# Designing a minibinder for steroid Delta-isomerase

The target is steroid Delta-isomerase from Gammaproteobacteria.

Target sequence: MISAQQIQATMARYVELVDAGDIDGILALYASNATVEDPVGQAPLQGIDAIARFYREGLGAMKVSATQTGPVRATLNGCGAMPFRVDMEWGGQPCSLHVIDVMEFDADGKIRSMKAFWSEVNVTARGAA

Starting binder sequence: MTEAELIEAIEALLADDPTPLQRGVAREFGRQLRKRTHSSVRMSILQITTALVKTLDEAARFQ

All structures and effects on binding here are a prediction model's presumably reasonable estimates, not measurements.

## 1. Phe29Trp

Problem: What does Phe29Trp, in the binder's second helix, do to the starting design?

Solution: The variant ranks worse. Binder Phe29 only grazes target Trp90, and with tryptophan the model cannot place the binder reliably. The larger ring may be hard to accommodate.

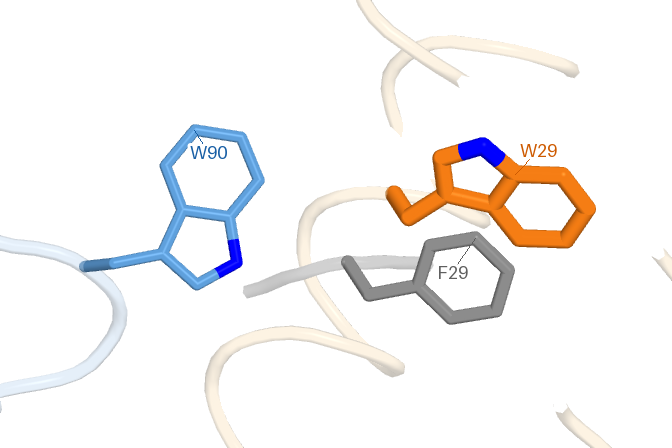
Phe29Trp overlaid on the earlier pose near target Trp90, with the old side chain gray, the new one orange and the target blue. These views use one predicted model apiece and draw its polar contacts as dashes; some don't hold up in repeat predictions, and the text doesn't count them.

## 2. Phe29Lys

Problem: How does a flexible, charged replacement at the same position, Phe29Lys, fare?

Solution: It is expected to hurt. The light contact with target Trp90 gives way to an uncertain binding arrangement. A charge may be poorly suited to this largely nonpolar neighborhood.

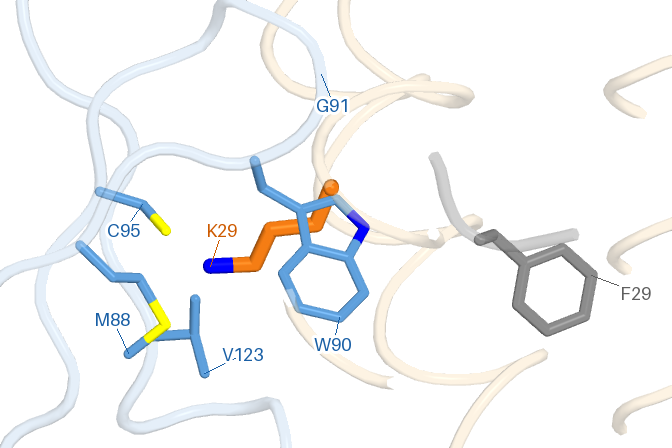
Phe29Lys overlaid on the earlier pose, with target Met88, Trp90 and Val123.

## 3. Phe29Gly and His38Val

Problem: What happens when Phe29Gly is paired with His38Val, in the loop before the binder's third helix?

Solution: The pair ranks worse, so the starting design stays. Binder His38 rested against target Leu45, Arg53 and Phe54, with a backbone hydrogen bond to Glu57. The shorter valine may not reach that patch, but the variant has no dependable pose, and neither replacement can be blamed alone.

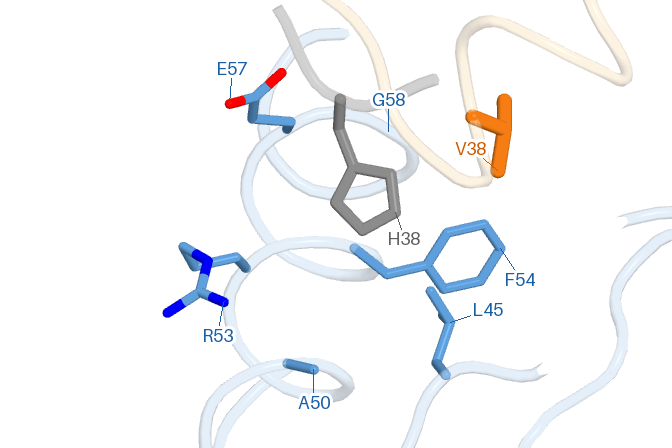
His38Val overlaid on the earlier pose, with target Leu45, Arg53, Phe54 and Glu57.

## 4. Ser40Met

Problem: Does Ser40Met, early in the third helix, change the prediction?

Solution: It ranks about the same and is not kept. Serine touches target Phe54, while the longer methionine also reaches Asp38, Gln42 and Leu45. The added contacts bring no predicted advantage.

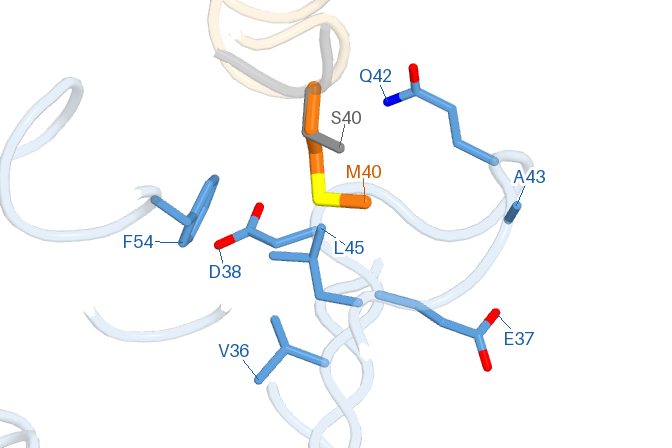
Ser40Met with target Asp38, Gln42, Leu45 and Phe54.

## 5. Thr50Tyr

Problem: What is the effect of Thr50Tyr, midway along the third helix?

Solution: The variant ranks better and becomes the best design so far. Both side chains lie against target Glu120. Tyrosine's broad ring may cover the glutamate's carbon chain more fully, although it gains no new partner.

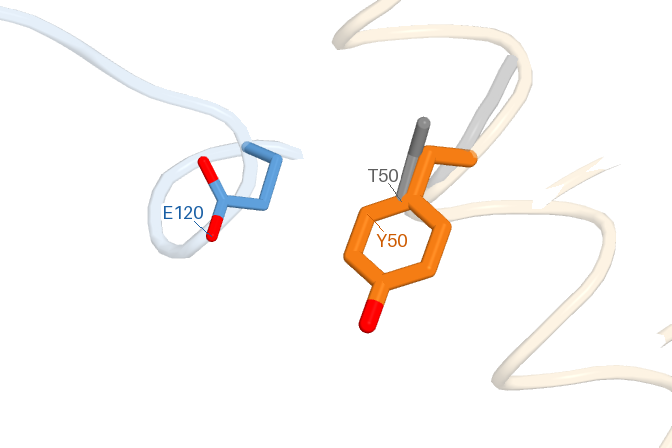
Thr50Tyr beside target Glu120.

## 6. Ile45Val and Thr49Ser

Problem: How does the third helix respond to two smaller side chains, Ile45Val and Thr49Ser?

Solution: The ranking hardly moves, and neither is carried forward. Binder Val45 still presses against target Trp90, and binder Ser49 keeps threonine's hydrogen bond to it. Preserving a nonpolar group and a hydroxyl appears to be enough.

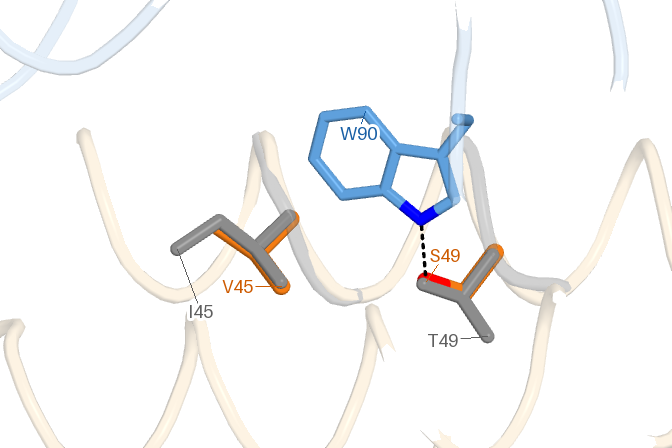
Ile45Val and Thr49Ser beside target Trp90.

## 7. Phe29Gly and Phe62Arg

Problem: What follows from combining Phe29Gly with Phe62Arg, near the binder's C-terminus?

Solution: By the model, this variant is far more likely to bind, and it becomes the best design so far. Binder Gly29 grazes target Trp90, as phenylalanine did. Binder Phe62 had no consistent partner, whereas Arg62 brushes target Ala129. Elsewhere, binder Arg36 gains a hydrogen bond to the backbone of target Ala61.

Less bulk at position 29 might let the helices settle differently, and arginine might suit an exposed helix end. Neither earns the credit alone, especially since Phe29Gly ranked worse when paired with His38Val.

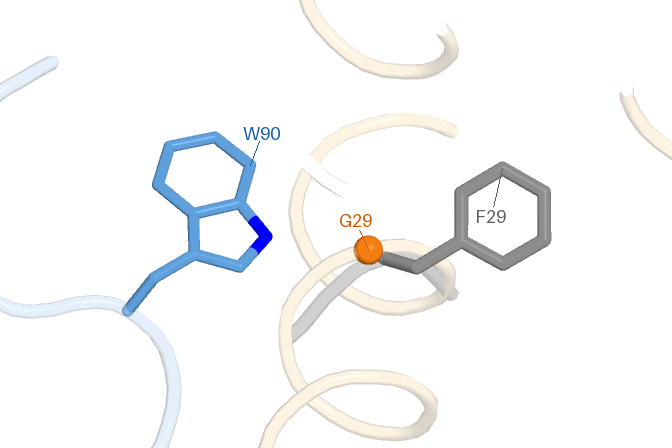
Phe29Gly beside target Trp90.

## 8. Gly24Asn and Thr49Arg

Problem: How do Gly24Asn in the second helix and Thr49Arg in the third fare together?

Solution: They rank far worse. Binder Gly24 skimmed target Gly91, and binder Thr49 hydrogen-bonded to target Trp90; now the model finds no convincing complex. Arginine may be too large for a site that accepts threonine or serine, though asparagine could also crowd the target.

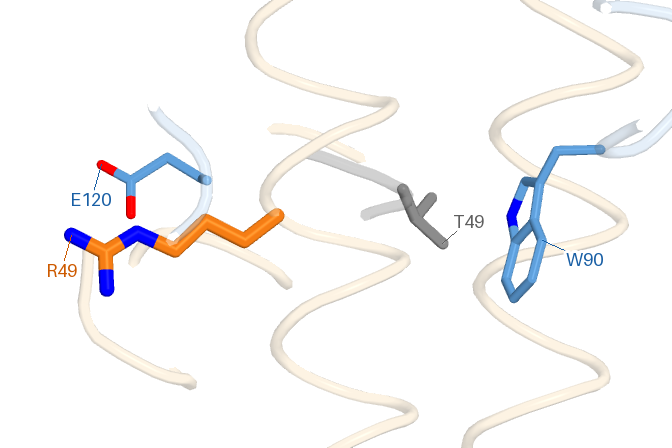
Thr49Arg overlaid on the earlier pose, with target Trp90 and Glu120.

## 9. Val25Met

Problem: What does lengthening a second-helix side chain through Val25Met do?

Solution: It is expected to hurt greatly. Valine sits against target Gln93. Methionine keeps that contact and adds packing and a backbone hydrogen bond with target Trp90, but binder Leu52 loses touch with Gln93. Neighboring packing may be disturbed, though the contacts hardly explain so large a drop.

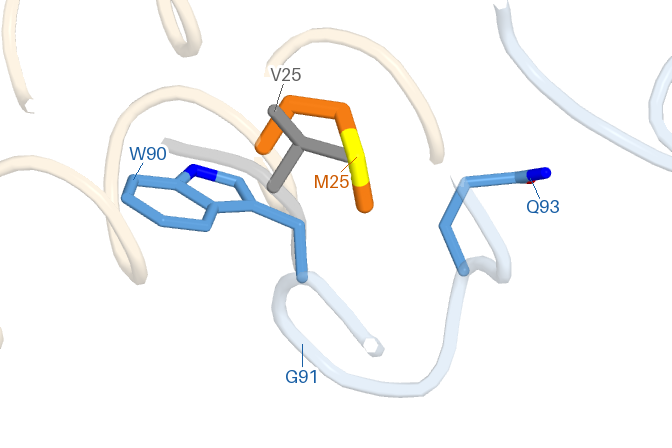
Val25Met with target Trp90, Gly91 and Gln93.

## 10. Ser44Glu and Leu56Lys

Problem: What happens when Ser44Glu and Leu56Lys add charges to the third helix?

Solution: Binding becomes far less likely, by the model. Binder Ser44 lay against target Trp118, and binder Leu56 lightly met target Gln93 and Ala128. The variant cannot be positioned with confidence. Burying glutamate against tryptophan could be costly, but lysine may contribute too.

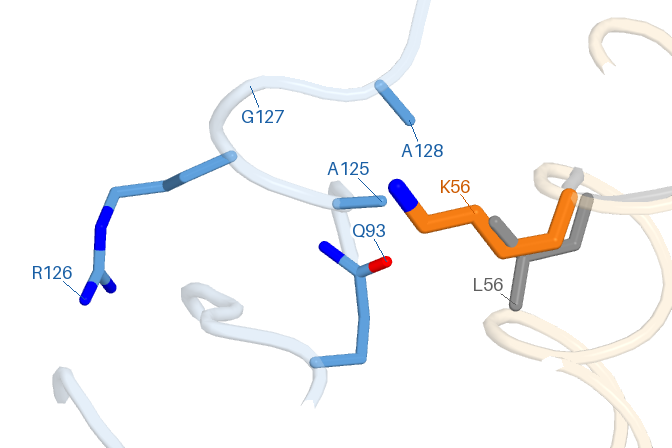
Leu56Lys overlaid on the earlier pose, with target Gln93, Ala125 and Ala128.

## 11. Gly29Ile

Problem: How does Gly29Ile, which puts a branched side chain in the second helix, compare?

Solution: It ranks far worse. Glycine's faint contact with target Trp90 disappears, and isoleucine finds no stable partner. Binder Ile48 gains target Trp118, but binder His38 loses target Phe54, and binder Arg36 loses hydrogen bonds to the target backbone at Gly58 and Ala61. Together with the tryptophan and lysine variants, this suggests that added bulk at position 29 unsettles the fit.

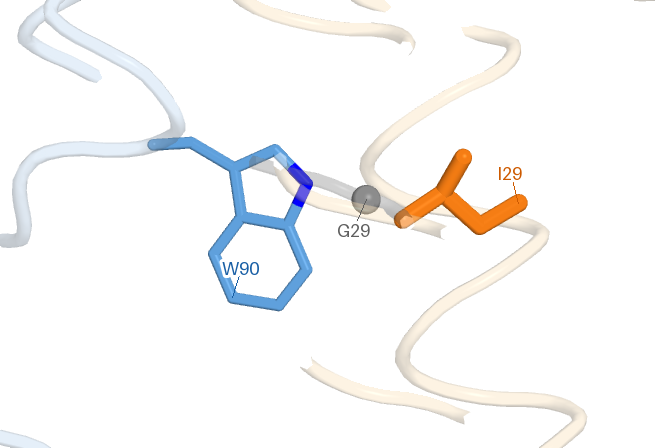
Gly29Ile near target Trp90.

## 12. Gln32Lys

Problem: Does Gln32Lys, late in the second helix, make a difference?

Solution: The ranking is essentially unchanged, so glutamine stays. Both side chains lie along target Trp90. Binder Val25, His38 and Ile48 gain contacts with target Trp90, Leu45 and Trp118, respectively. The loop contacts lost with Gly29Ile vanish here too, so their loss alone probably does not explain that variant's fall.

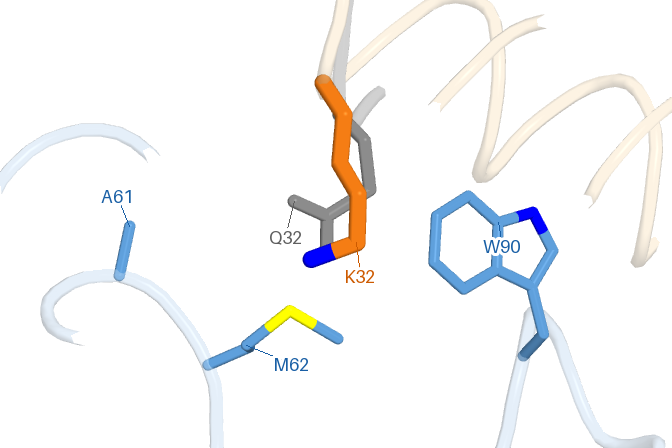
Gln32Lys with target Ala61, Met62 and Trp90.

## 13. Arg36Ala

Problem: What comes of shortening a binder loop side chain with Arg36Ala?

Solution: It is expected to help, and the variant becomes the best design so far. Arginine packed against target Glu57 and hydrogen-bonded to the backbone of Glu57, Gly58 and Ala61, while alanine merely brushes Glu57. Binder His38 and Val41 also lose target Phe54 and Gly58, respectively.

In exchange, binder Val25 gains packing and a backbone hydrogen bond with target Trp90, and binder Gln32 reaches target Ala61. Perhaps the second helix seats better, or arginine's bonds did not repay the cost of immobilizing a long, charged side chain.

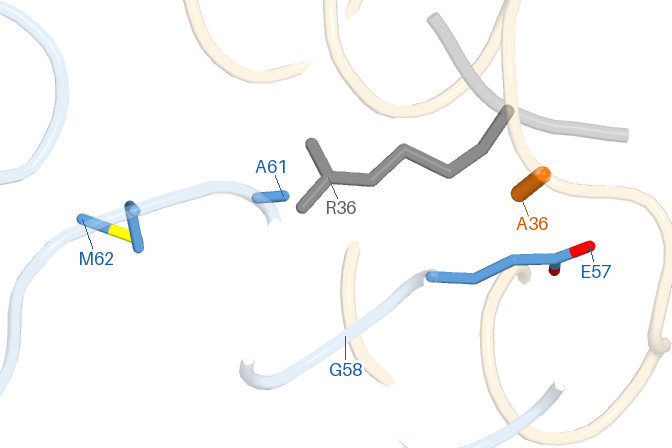
Arg36Ala with target Glu57, Gly58, Ala61 and Met62.

## 14. Ser39Pro

Problem: How does Ser39Pro fare at the start of the third helix?

Solution: It ranks about level and is not adopted. Either residue only skims target Gln42. Proline is often tolerated at a helix's beginning, where its missing backbone NH matters little.

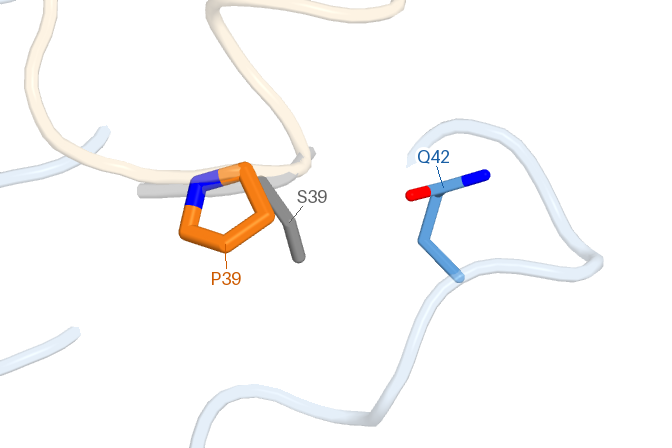
Ser39Pro near target Gln42.

## 15. Leu21Phe and Ala51Ile

Problem: What do Leu21Phe in the second helix and Ala51Ile in the third do together?

Solution: The variant ranks far worse. Binder Leu21 rested on target Gly92 and Gln93, whereas phenylalanine makes no lasting contact. Binder Ile51 keeps alanine's partners, target Glu120 and Val123. However, binder Gln47 loses target Trp118, binder Leu52 loses target Val123, and the salt bridge from binder Lys54 to Glu120 breaks. Isoleucine may wedge the helix away, but either replacement could be responsible.

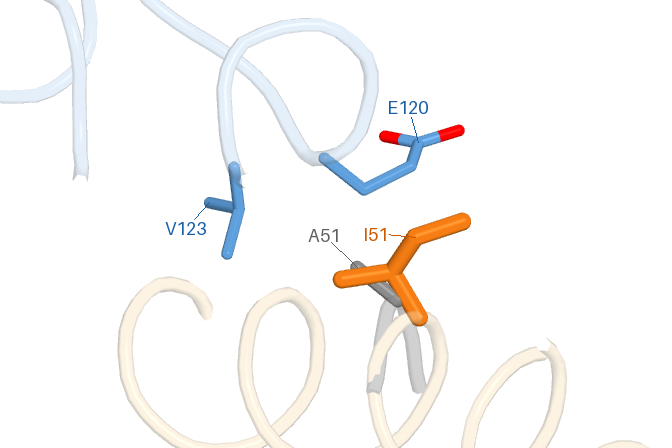
Ala51Ile with target Glu120 and Val123.

## 16. Ala51Phe

Problem: What is the effect of Ala51Phe on its own?

Solution: The model makes this variant less likely to bind. Phenylalanine keeps target Glu120 and Val123 and adds Thr124. Meanwhile, binder Gln47 loses target Trp118, and binder Ile48 and Leu52 both lose Val123. Alanine's small size probably lets its neighbors approach the target.

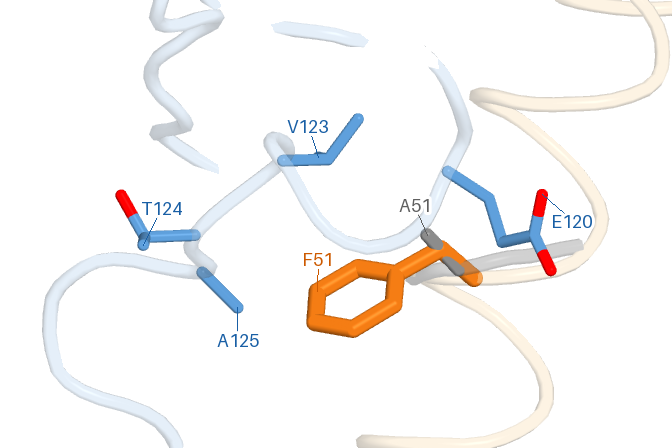
Ala51Phe with target Glu120, Val123, Thr124 and Ala125.

## 17. Lys54Arg

Problem: Does exchanging positive side chains in the third helix, Lys54Arg, matter?

Solution: The predicted effect is neutral, and lysine stays. Either residue forms a salt bridge with target Glu120. Binder Leu21 loses target Gly92 and Gln93 without evident cost, suggesting those contacts are dispensable.

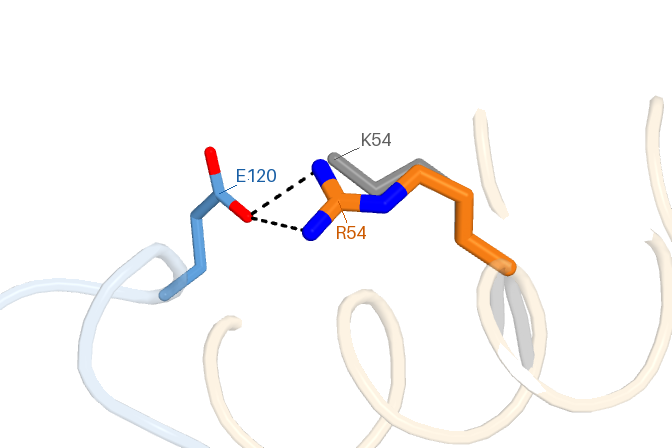
Lys54Arg beside target Glu120.

## 18. Tyr50Phe and Leu56Pro

Problem: How does the third helix take Tyr50Phe together with Leu56Pro?

Solution: The pair is expected to hurt severely. Binder Phe50 lies against target Glu120 as tyrosine did, while binder Pro56 gives up leucine's slight contacts with target Gln93 and Ala128. Binder Leu21 and Gln32 lose target Gly92 and Ala61, respectively. Proline within a helix is the likelier cause, although the loss of tyrosine's hydroxyl is not tested separately.

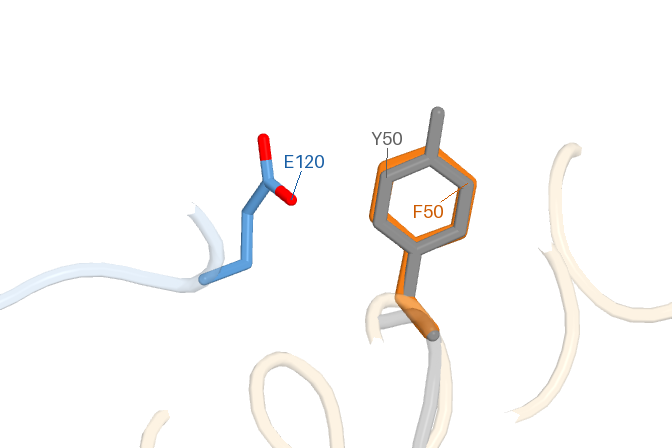
Tyr50Phe beside target Glu120.

## The overall best design

Variant 13 is the overall best and ranks far better than the start, with a confidently predicted interface. It carries Phe29Gly, Arg36Ala, Thr50Tyr and Phe62Arg.

Final sequence: MTEAELIEAIEALLADDPTPLQRGVAREGGRQLRKATHSSVRMSILQITYALVKTLDEAARRQ

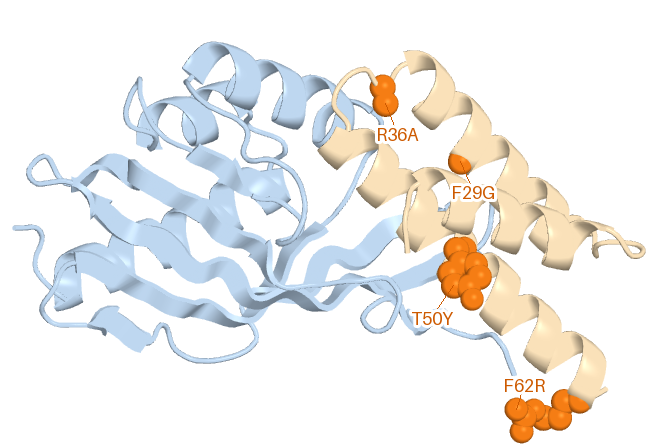
The whole final complex, with the target pale blue, the binder pale orange and side chains that differ from the start as orange spheres.

## What this target wants from a binder

The predictions favor close, mostly nonpolar packing around target Trp90, supplied by binder Val25, Glu28, Gln32, Ile45, Ile48 and Leu52. A small hydroxyl side chain at binder position 49 adds a hydrogen bond. Valine at 45 with serine at 49 is tolerated, as is lysine at 32.

Nearby, binder Ser44, Gln47 and Ile48 meet target Trp118, while binder Ile48, Ala51 and Leu52 cover target Val123. Around target Glu120, the model favors a binder with tyrosine at 50 and alanine at 51, and accepts lysine or arginine at 54. Binder Thr37, His38, Ser40 and Val41 engage the patch formed by target Leu45, Phe54 and Glu57.

The predictions also favor alanine over arginine at binder position 36, and glycine at 29 in combination with arginine at 62. They disfavor added bulk at 25, 29 and 51. Arginine at 49, glutamate at 44 and proline at 56 are suspect, though each appears only in a pair. Overall, the model favors side chains that leave their neighbors room to fit, and extra contacts alone do not ensure a better ranking.